# A minibinder on the β-strand face of glycine cleavage system H protein

The binder covered a patch of β-strands and connecting loops on glycine cleavage system H protein from Clostridiales Family XVII. Incertae Sedis. This surface offered exposed backbone, a stretch of small side chains, a glutamate and a cluster of basic residues. All structures and binding effects described here came from computation, and none was measured.

Target sequence: MATVSECNIPEDRYYWIDKHVWARRLAGDEIEVGITDPAQALAGKILVCRIKKVGRELKRGASAATLESGKWVGGVSTPVAGVISQINEAAENDPESLNRDPYGTWLFRLHASSPDEDLALLVTGADAVSLYQQKILQDGISCHHS

Starting binder, 93 residues: DYQLNFDELSPSERLFARAFYAQARALRARGASKEEKRELARFFKREARAAKGGLPALGFEVTDPFDPKRLLKGFFGYLAFYTDDDDDELFSV

Modelled complex:
């Protein structure tokens, strides 16, 4: 039996649980995006992080970044539509920071075209924690830190 | 869109995927041209069609379940991402 142990799901983020991404609203229409603690656990040691260029316009669900590990290759889906306004080069230069601190290691920021509408499709707060814990248990995810 | 967990693949699918990503990473590392990436995509499209019956071009024999369609979609998404090219038709399965 797989048991969720010690995956952190902060209540102050919006989550697209099935894609394992978080969003946080900044000042204005800026939305900050990263991967979750379950995502980094599933990926294992992240070796490559590459983010699309500032100025790219993305639809919700489009890949804004690529992550690679020994057992995982995949795109990071943006949970909101918008134009990339900033990328985190520190994450590209030190991809393992995504494993160490997924909630502090943002990947990209967007000028969101419809932030209220897109954030309404996500879950947040105590409800997000409860739903994500169910997903973690169902999929047998273990974060193994602390 | 394009996500792949190697642990979920059959042995033949894993060999196929690892062959692609090794070559794709080598192309990326040397700054390969868009045409070189297209040629890699075409090569793996041909190999996927030929893999029924274990054709020897990649040096593996297919004896287990092998469904390359999902893999090729992932391969082409990866190449498109690193090509900075919005023309998905060129890399579609």
């Amino acid at each position: 039996m797989a048991t969720v142990s010690e995956c952190n799901i902060p209540e102050d983020r919006y989550y697209w649980i099935d894609k394992h991404v978080w969003a946080r609203r900044l000042a204005g229409d800026e939305i900050e995006v990263g991967i979750t603690d379950p995502a980094q656990a599933l990926a294992g040691k992240i070796l490559v992080c590459r983010i699309k260029k500032v100025g790219r316009e993305l639809k919700r669900g489009a890949s804004a970044a690529t992550l690679e590990s020994g057992k995982w290759v995949g795109g990071v889906s943006t949970p909101v539509a918008g134009v990339i306004s900033q990328i985190n080069e520190a994450a590209e230069n030190d991809p393992e920071s995504l494993n160490r601190d997924p909630y502090g290691t943002w990947l990209f920021r967007l000028h969101a075209s419809s932030p209220d509408e897109d954030l309404a499709l996500l879950v947040t707060g105590a409800d997000a924690v409860s739903l994500y814990q169910q997903k973690i248990l169902q999929d047998g995810i273990s974060c193994h830190h602390s | 869109d394009y996500q792949l967990n190697f642990d979920e693949l059959s042995p033949s699918e894993r060999l196929f995927a690892r062959a692609f990503y090794a070559q794709a990473r080598a192309l990326r590392a040397r700054g390969a041209s868009k045409e070189e990436k297209r040629e890699l995509a075409r090569f793996f499209k041909r190999e996927a069609r030929a893999a029924k019956g274990g054709l020897p071009a990649l040096g593996f024999e297919v004896t287990d379940p092998f469904d390359p369609k999902r893999l090729l979609k992932g391969f082409f998404g990866y190449l498109a991402f690193y090509t900075d090219d919005d023309d998905d038709e060129l890399f579609s399965v």

The binder's N-terminal loop, from Y2 to F6, ran along target residues K71 to G75, pairing backbone with backbone. Helix 1 set Y21 against target V73 and directed R25 and R28 at target E68. Helix 3 laid Y78, F81 and Y82 around target T66, and the acidic loop beyond it reached target K53 and R56. This design was the first reference, meaning the best so far, on which each trial was built and against which it was judged.

## Helix 3 and the acidic loop

In trial 1, F81→I + D84→L greatly reduced predicted binding. F81 had covered target R50 to K52 and A64 to T66, while D84 had formed salt bridges with target K53 and R56. The variant could not be placed reliably on the target, which could reflect loss of the ring, the charge or both.

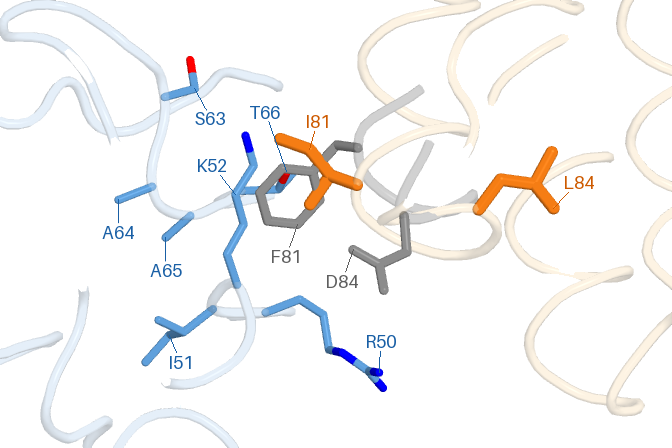
F81→I + D84→L near target R50 to K52 and S63 to T66, with old side chains in gray, new ones in orange and target residues in blue. The close-ups each come from a single predicted structure, whose polar contacts are dashed; the description keeps to bonds found in a majority of the models.

Trial 2, F81→W, was predicted to be advantageous. Tryptophan kept the phenylalanine's neighbours, reached target S63 and hydrogen-bonded to its backbone, while its own backbone bonded to target K52. The indole, larger and equipped with an NH donor, probably suited this partly polar patch. Elsewhere, binder D7 and D84 gained salt bridges to target K71 and K52, respectively, while D86 lost target R56 and Y2 lost its backbone bond to target G75. This variant became the reference.

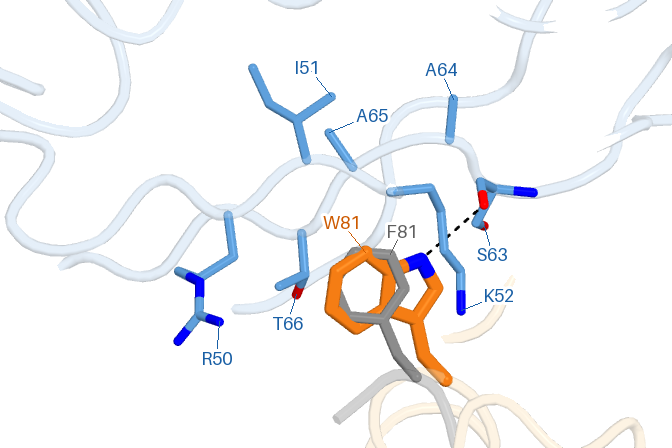
F81→W beside target R50 to K52 and S63 to T66.

## The N-terminal loop and its partners across the interface

With L4→F + D84→T, trial 3 underperformed by a wide margin in silico. The backbone of L4 had paired with target V73, and D84 had bridged to target K52 and R56. Threonine lacks that charge, and a ring might have disturbed the pairing, but no dependable complex emerged to distinguish these explanations.

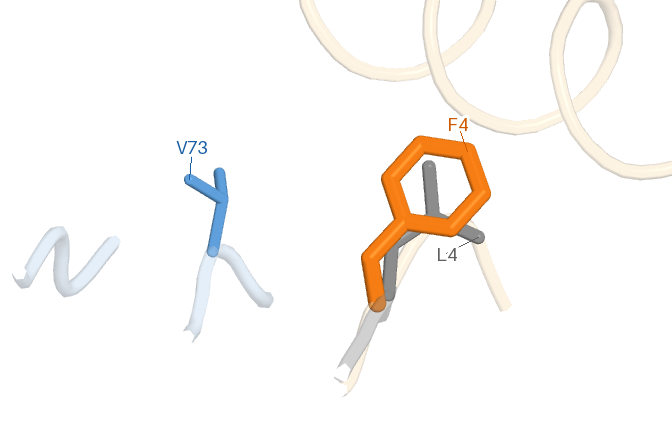
L4→F next to target V73.

Trial 4 combined F6→N + Y21→D and was predicted to be severely damaging. Both rings had rested against target V73, and F6 had also lain along target K71, sharing a backbone hydrogen bond with it. The variant's position was uncertain; small polar side chains would plausibly cover the valine poorly.

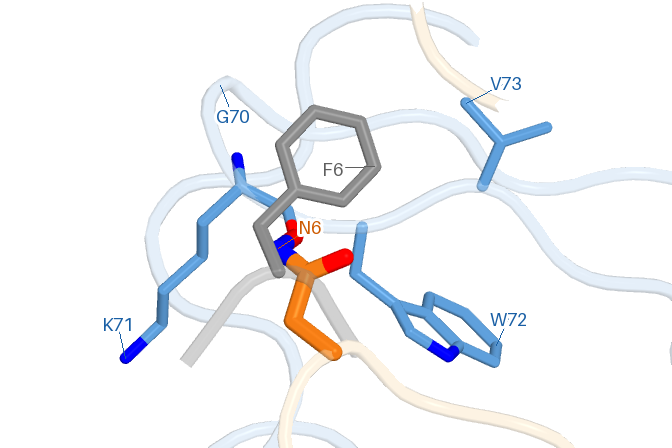
F6→N beside target G70 to V73.

For Y2→I + L4→F, in trial 5, predicted binding was sharply reduced. Y2 had hydrogen-bonded to target T66 and lain over target G74 and G75, close to the pairing of binder L4 with target V73. Glycines leave a flat surface that suits a ring, and isoleucine has neither ring nor hydroxyl. Without a credible binding geometry, however, either substitution remained suspect.

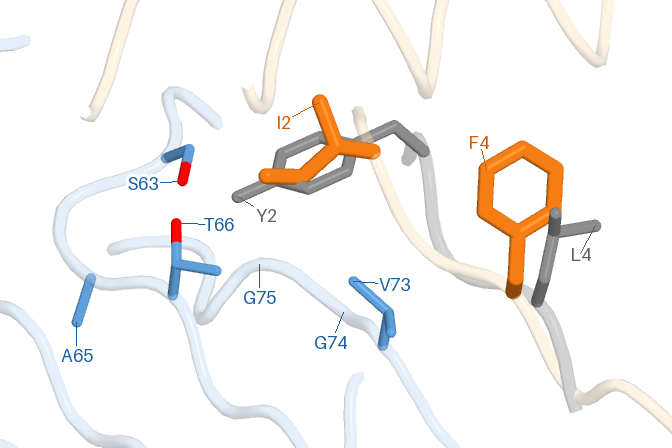
Y2→I + L4→F near target T66 and V73 to G75.

The pair Y21→V + W81→M strongly underperformed in silico in trial 6. It removed the ring lying on target V73 together with the indole spanning target R50 to K52 and S63 to T66. Both replacements are smaller and probably covered less surface, though their contacts could not be established.

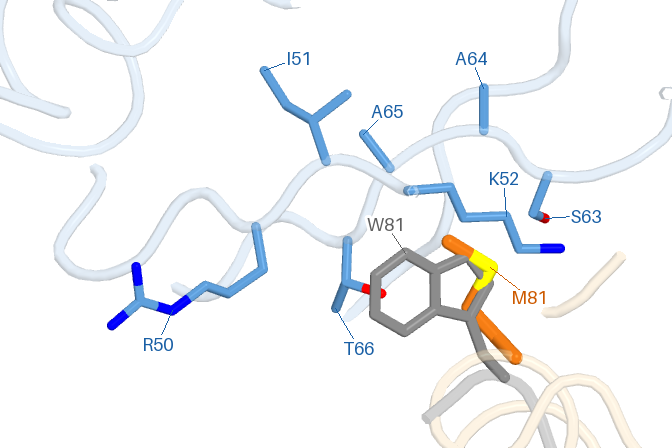
W81→M beside target R50 to K52 and S63 to T66.

In trial 7, N5→W + D86→E improved predicted binding. N5 had touched only target W72, whereas tryptophan also reached L42 in a target helix, extending the nonpolar contact. E86, a methylene longer than aspartate, restored the salt bridge to target R56. Hydrogen bonds also appeared from binder Y2 and W81 to target S63 and from Q3 to target W72, while D7 lost its bridge to target K71. Either substitution could have supplied the gain, and both entered the reference.

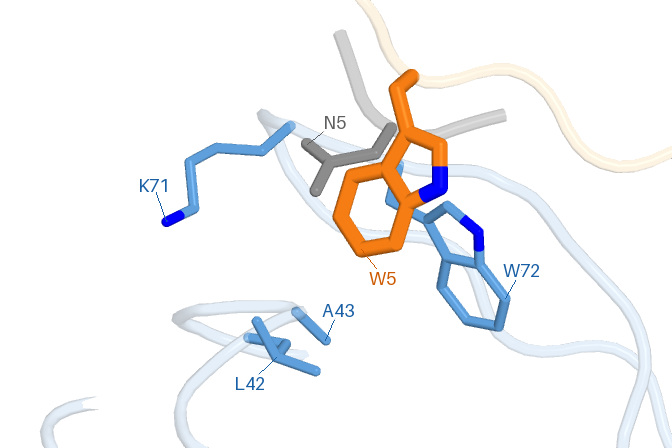
N5→W among target L42, A43, K71 and W72.

Trial 8, Y2→K + R28→E, was predicted to be highly damaging. Y2 had been hydrogen-bonded to target S63 and T66, and R28 had paired with target E68. The variant had no well-defined placement. An acid facing E68 would be expected to repel it, although loss of the tyrosine could also account for the result.

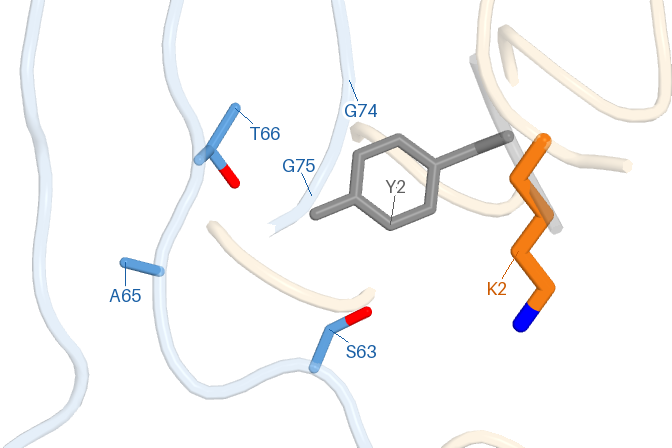
Y2→K near target S63, A65, T66, G74 and G75.

F6→D + Y21→V left predicted binding much reduced in trial 9. As in trial 4, the rings at these positions were stripped from target V73, along with the side-chain contact of F6 with target K71, and no trustworthy complex resulted. Any attraction between the new aspartate and that lysine apparently failed to compensate.

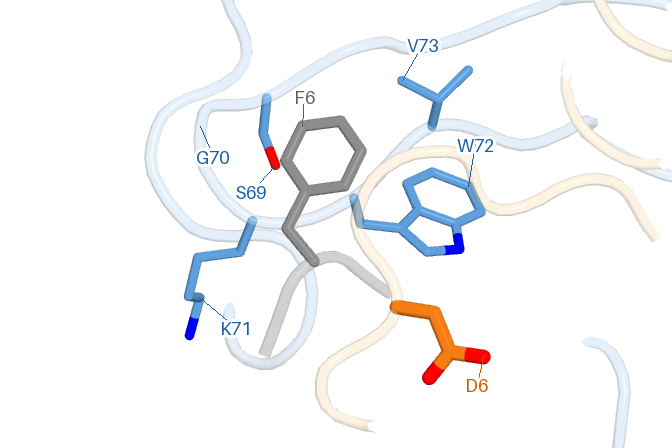
F6→D beside target S69 to V73, with the variant overlaid on the reference's pose.

Trial 10 introduced Y2→Q + R18→Q and underperformed markedly in silico. Y2 had covered target S63, G74 and G75, and R18 had donated a hydrogen bond to the backbone of target G70. Glutamine can form hydrogen bonds too, so tyrosine's flat face or arginine's reach and charge may have mattered. The modelled complex was too uncertain to say.

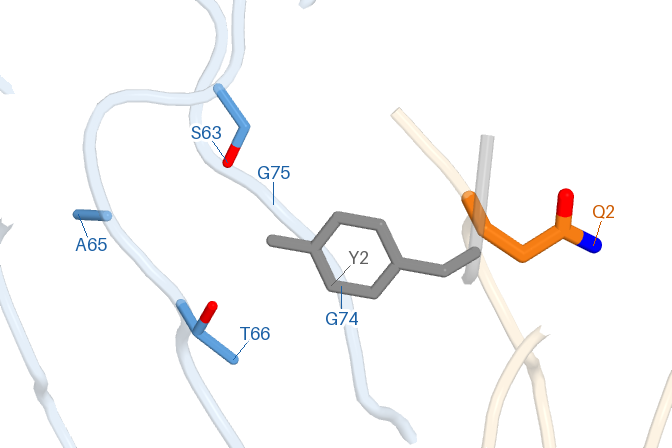
Y2→Q near target S63, A65, T66, G74 and G75.

In trial 11, Y2→V + L4→E was predicted to be very damaging. The original residues had lain along target V73 to G75, and the variant found no convincing arrangement. Valine cannot reproduce the tyrosine's hydrogen bonds to target S63 and T66, and a charge at binder position 4 may have unsettled the loop.

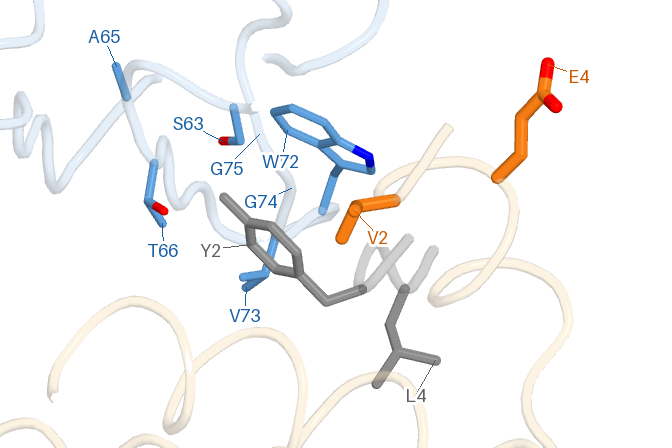
Y2→V + L4→E near target S63, T66 and W72 to G75, with the variant overlaid on the reference's pose.

With L4→M + W81→R, predicted binding was greatly reduced in trial 12. L4 had paired with target V73, and W81 had lain against target R50 and K52 while bonding to target S63. Arginine would bring positive charge to an already basic patch, but the new contacts were unresolved and methionine's share was unknown.

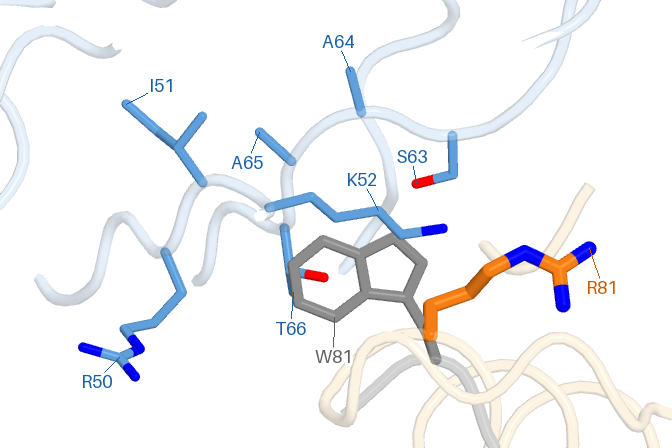
W81→R beside target R50 to K52 and S63 to T66.

Trial 13 combined L4→I + L15→A and outperformed the reference in silico. I4 made the same backbone hydrogen bond to target V73 as leucine had, and binder position 15 had no persistent target contact before or after, so the contacts did not explain the gain. A β-branched residue might favor the loop's extended shape, but that was conjecture. Both substitutions were carried forward.

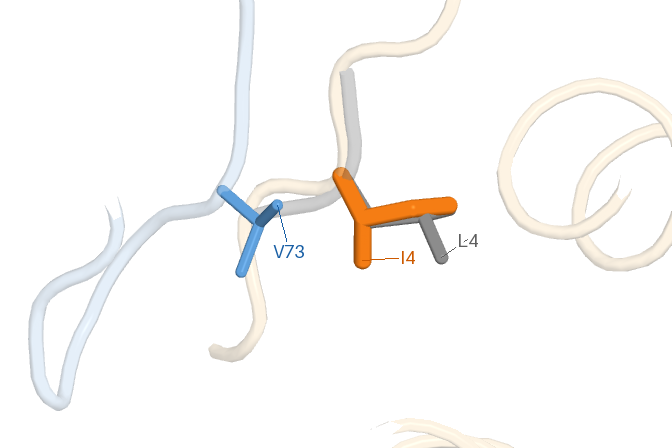
L4→I next to target V73.

## The aromatic contacts of helix 3 and the N-terminal loop

W81→F + D84→F, in trial 14, was predicted to be strongly damaging. F81 occupied the tryptophan's patch but lost its contact with target I51 and its hydrogen bonds to target K52 and S63. F84 only grazed target K52, where aspartate had formed salt bridges with target K52 and R56. Binder Y2 also lost its bond to target S63. Nonpolar rings seemed a poor exchange for these polar links.

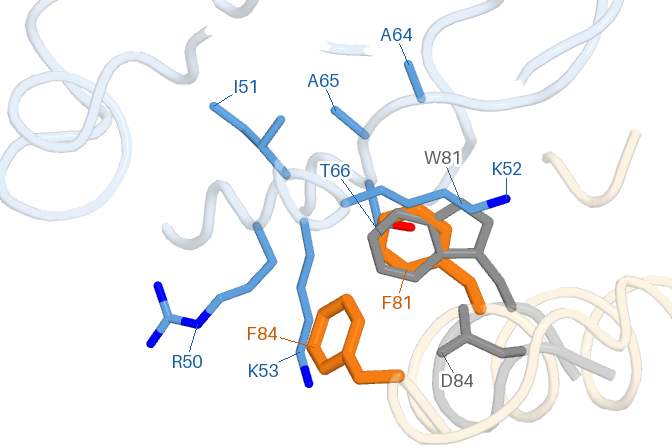
W81→F + D84→F near target R50 to K53 and A64 to T66.

Trial 15, F6→V + Y82→M, underperformed heavily in silico. F6 had leaned on target K71 and V73, and Y82 on target R50 and T66. Losing aromatic surface at either place could explain why the variant had no reliable fit.

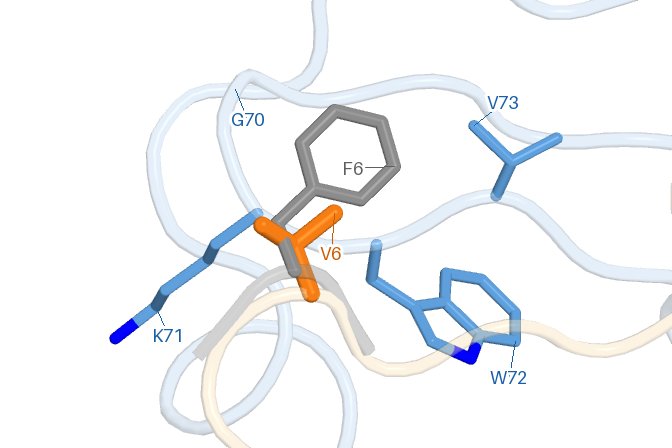
F6→V beside target G70 to V73.

In trial 16, Y2→M reduced predicted binding. Methionine still covered target G74 and G75 but lacked the hydrogen bonds to target S63 and T66, and binder W81 also lost a bond to target S63. This isolated substitution suggested that tyrosine contributed through its hydroxyl as well as by covering the glycines.

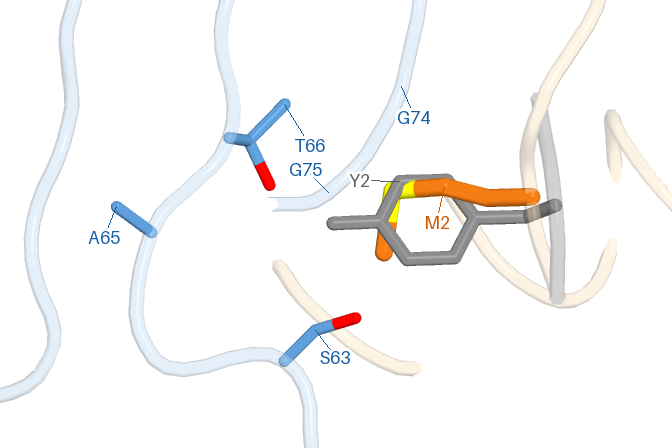
Y2→M near target S63, A65, T66, G74 and G75.

For Q3→Y + I4→F, in trial 17, predicted binding was steeply reduced. Q3 had rested on target W72 and hydrogen-bonded to it, beside the pairing of I4 with target V73. Adjacent bulky rings may have crowded the loop, although no clear binding mode was available to show it.

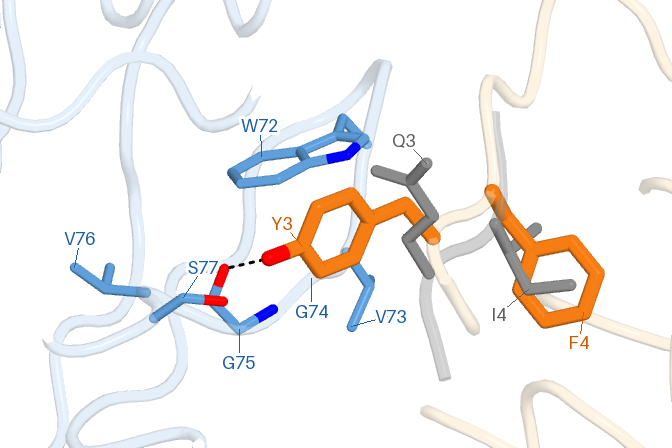
Q3→Y + I4→F along target W72 to S77.

Trial 18 made W81→F alone and underperformed in silico. Phenylalanine retained most of the packing but again lost target I51 and the hydrogen bonds to target K52 and S63, and Y2 again lost its bond to target S63. This agreed with trial 2. The setback was smaller than in trial 14, implying that D84→F had done additional harm there.

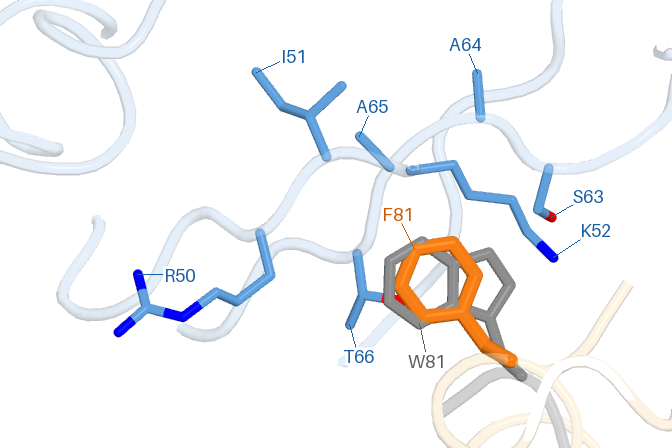
W81→F beside target R50 to K52 and S63 to T66.

## The interface as a whole

The best design came from trial 13 and carried L4→I + N5→W + L15→A + F81→W + D86→E. It far outperformed the starting binder in silico, and its interface was predicted with confidence.

Final sequence: DYQIWFDELSPSERAFARAFYAQARALRARGASKEEKRELARFFKREARAAKGGLPALGFEVTDPFDPKRLLKGFFGYLAWYTDDEDDELFSV

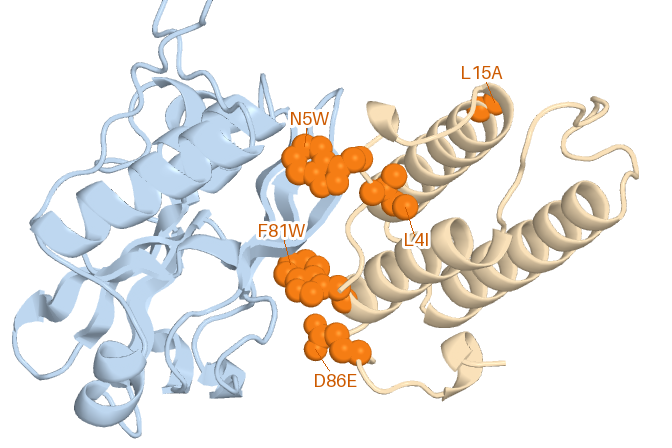
The whole final complex, with the target in pale blue, the binder in pale orange and side chains that differ from the start as orange spheres.

The predictions most clearly favored aromatic side chains that also form hydrogen bonds: tryptophan at binder position 81, between target R50 to K52 and S63 to T66, and tyrosine at position 2, over the target glycines and bonded to target S63 and T66. Single substitutions supported both choices.

They also favored an N-terminal loop paired with the backbone of target K71 and V73, and acidic residues at binder positions 84 and 86 facing the basic patch at target K52 and R56. Isoleucine at position 4 and tryptophan at position 5, the latter against target L42 and W72, belonged to favorable pairs, as did A15 and E86, so none earned individual credit. The best design kept rings at positions 6, 21 and 78 around target V73, Y82 against target R50 and T66, R18 at target G70, and R25 and R28 facing target E68, although Y78 and R25 were never varied.

The predictions argued against removing those tested rings or the charge at position 84. Phenylalanine at position 4, arginine at 81 and glutamate at 28 also looked worth avoiding, though each was seen only alongside another substitution.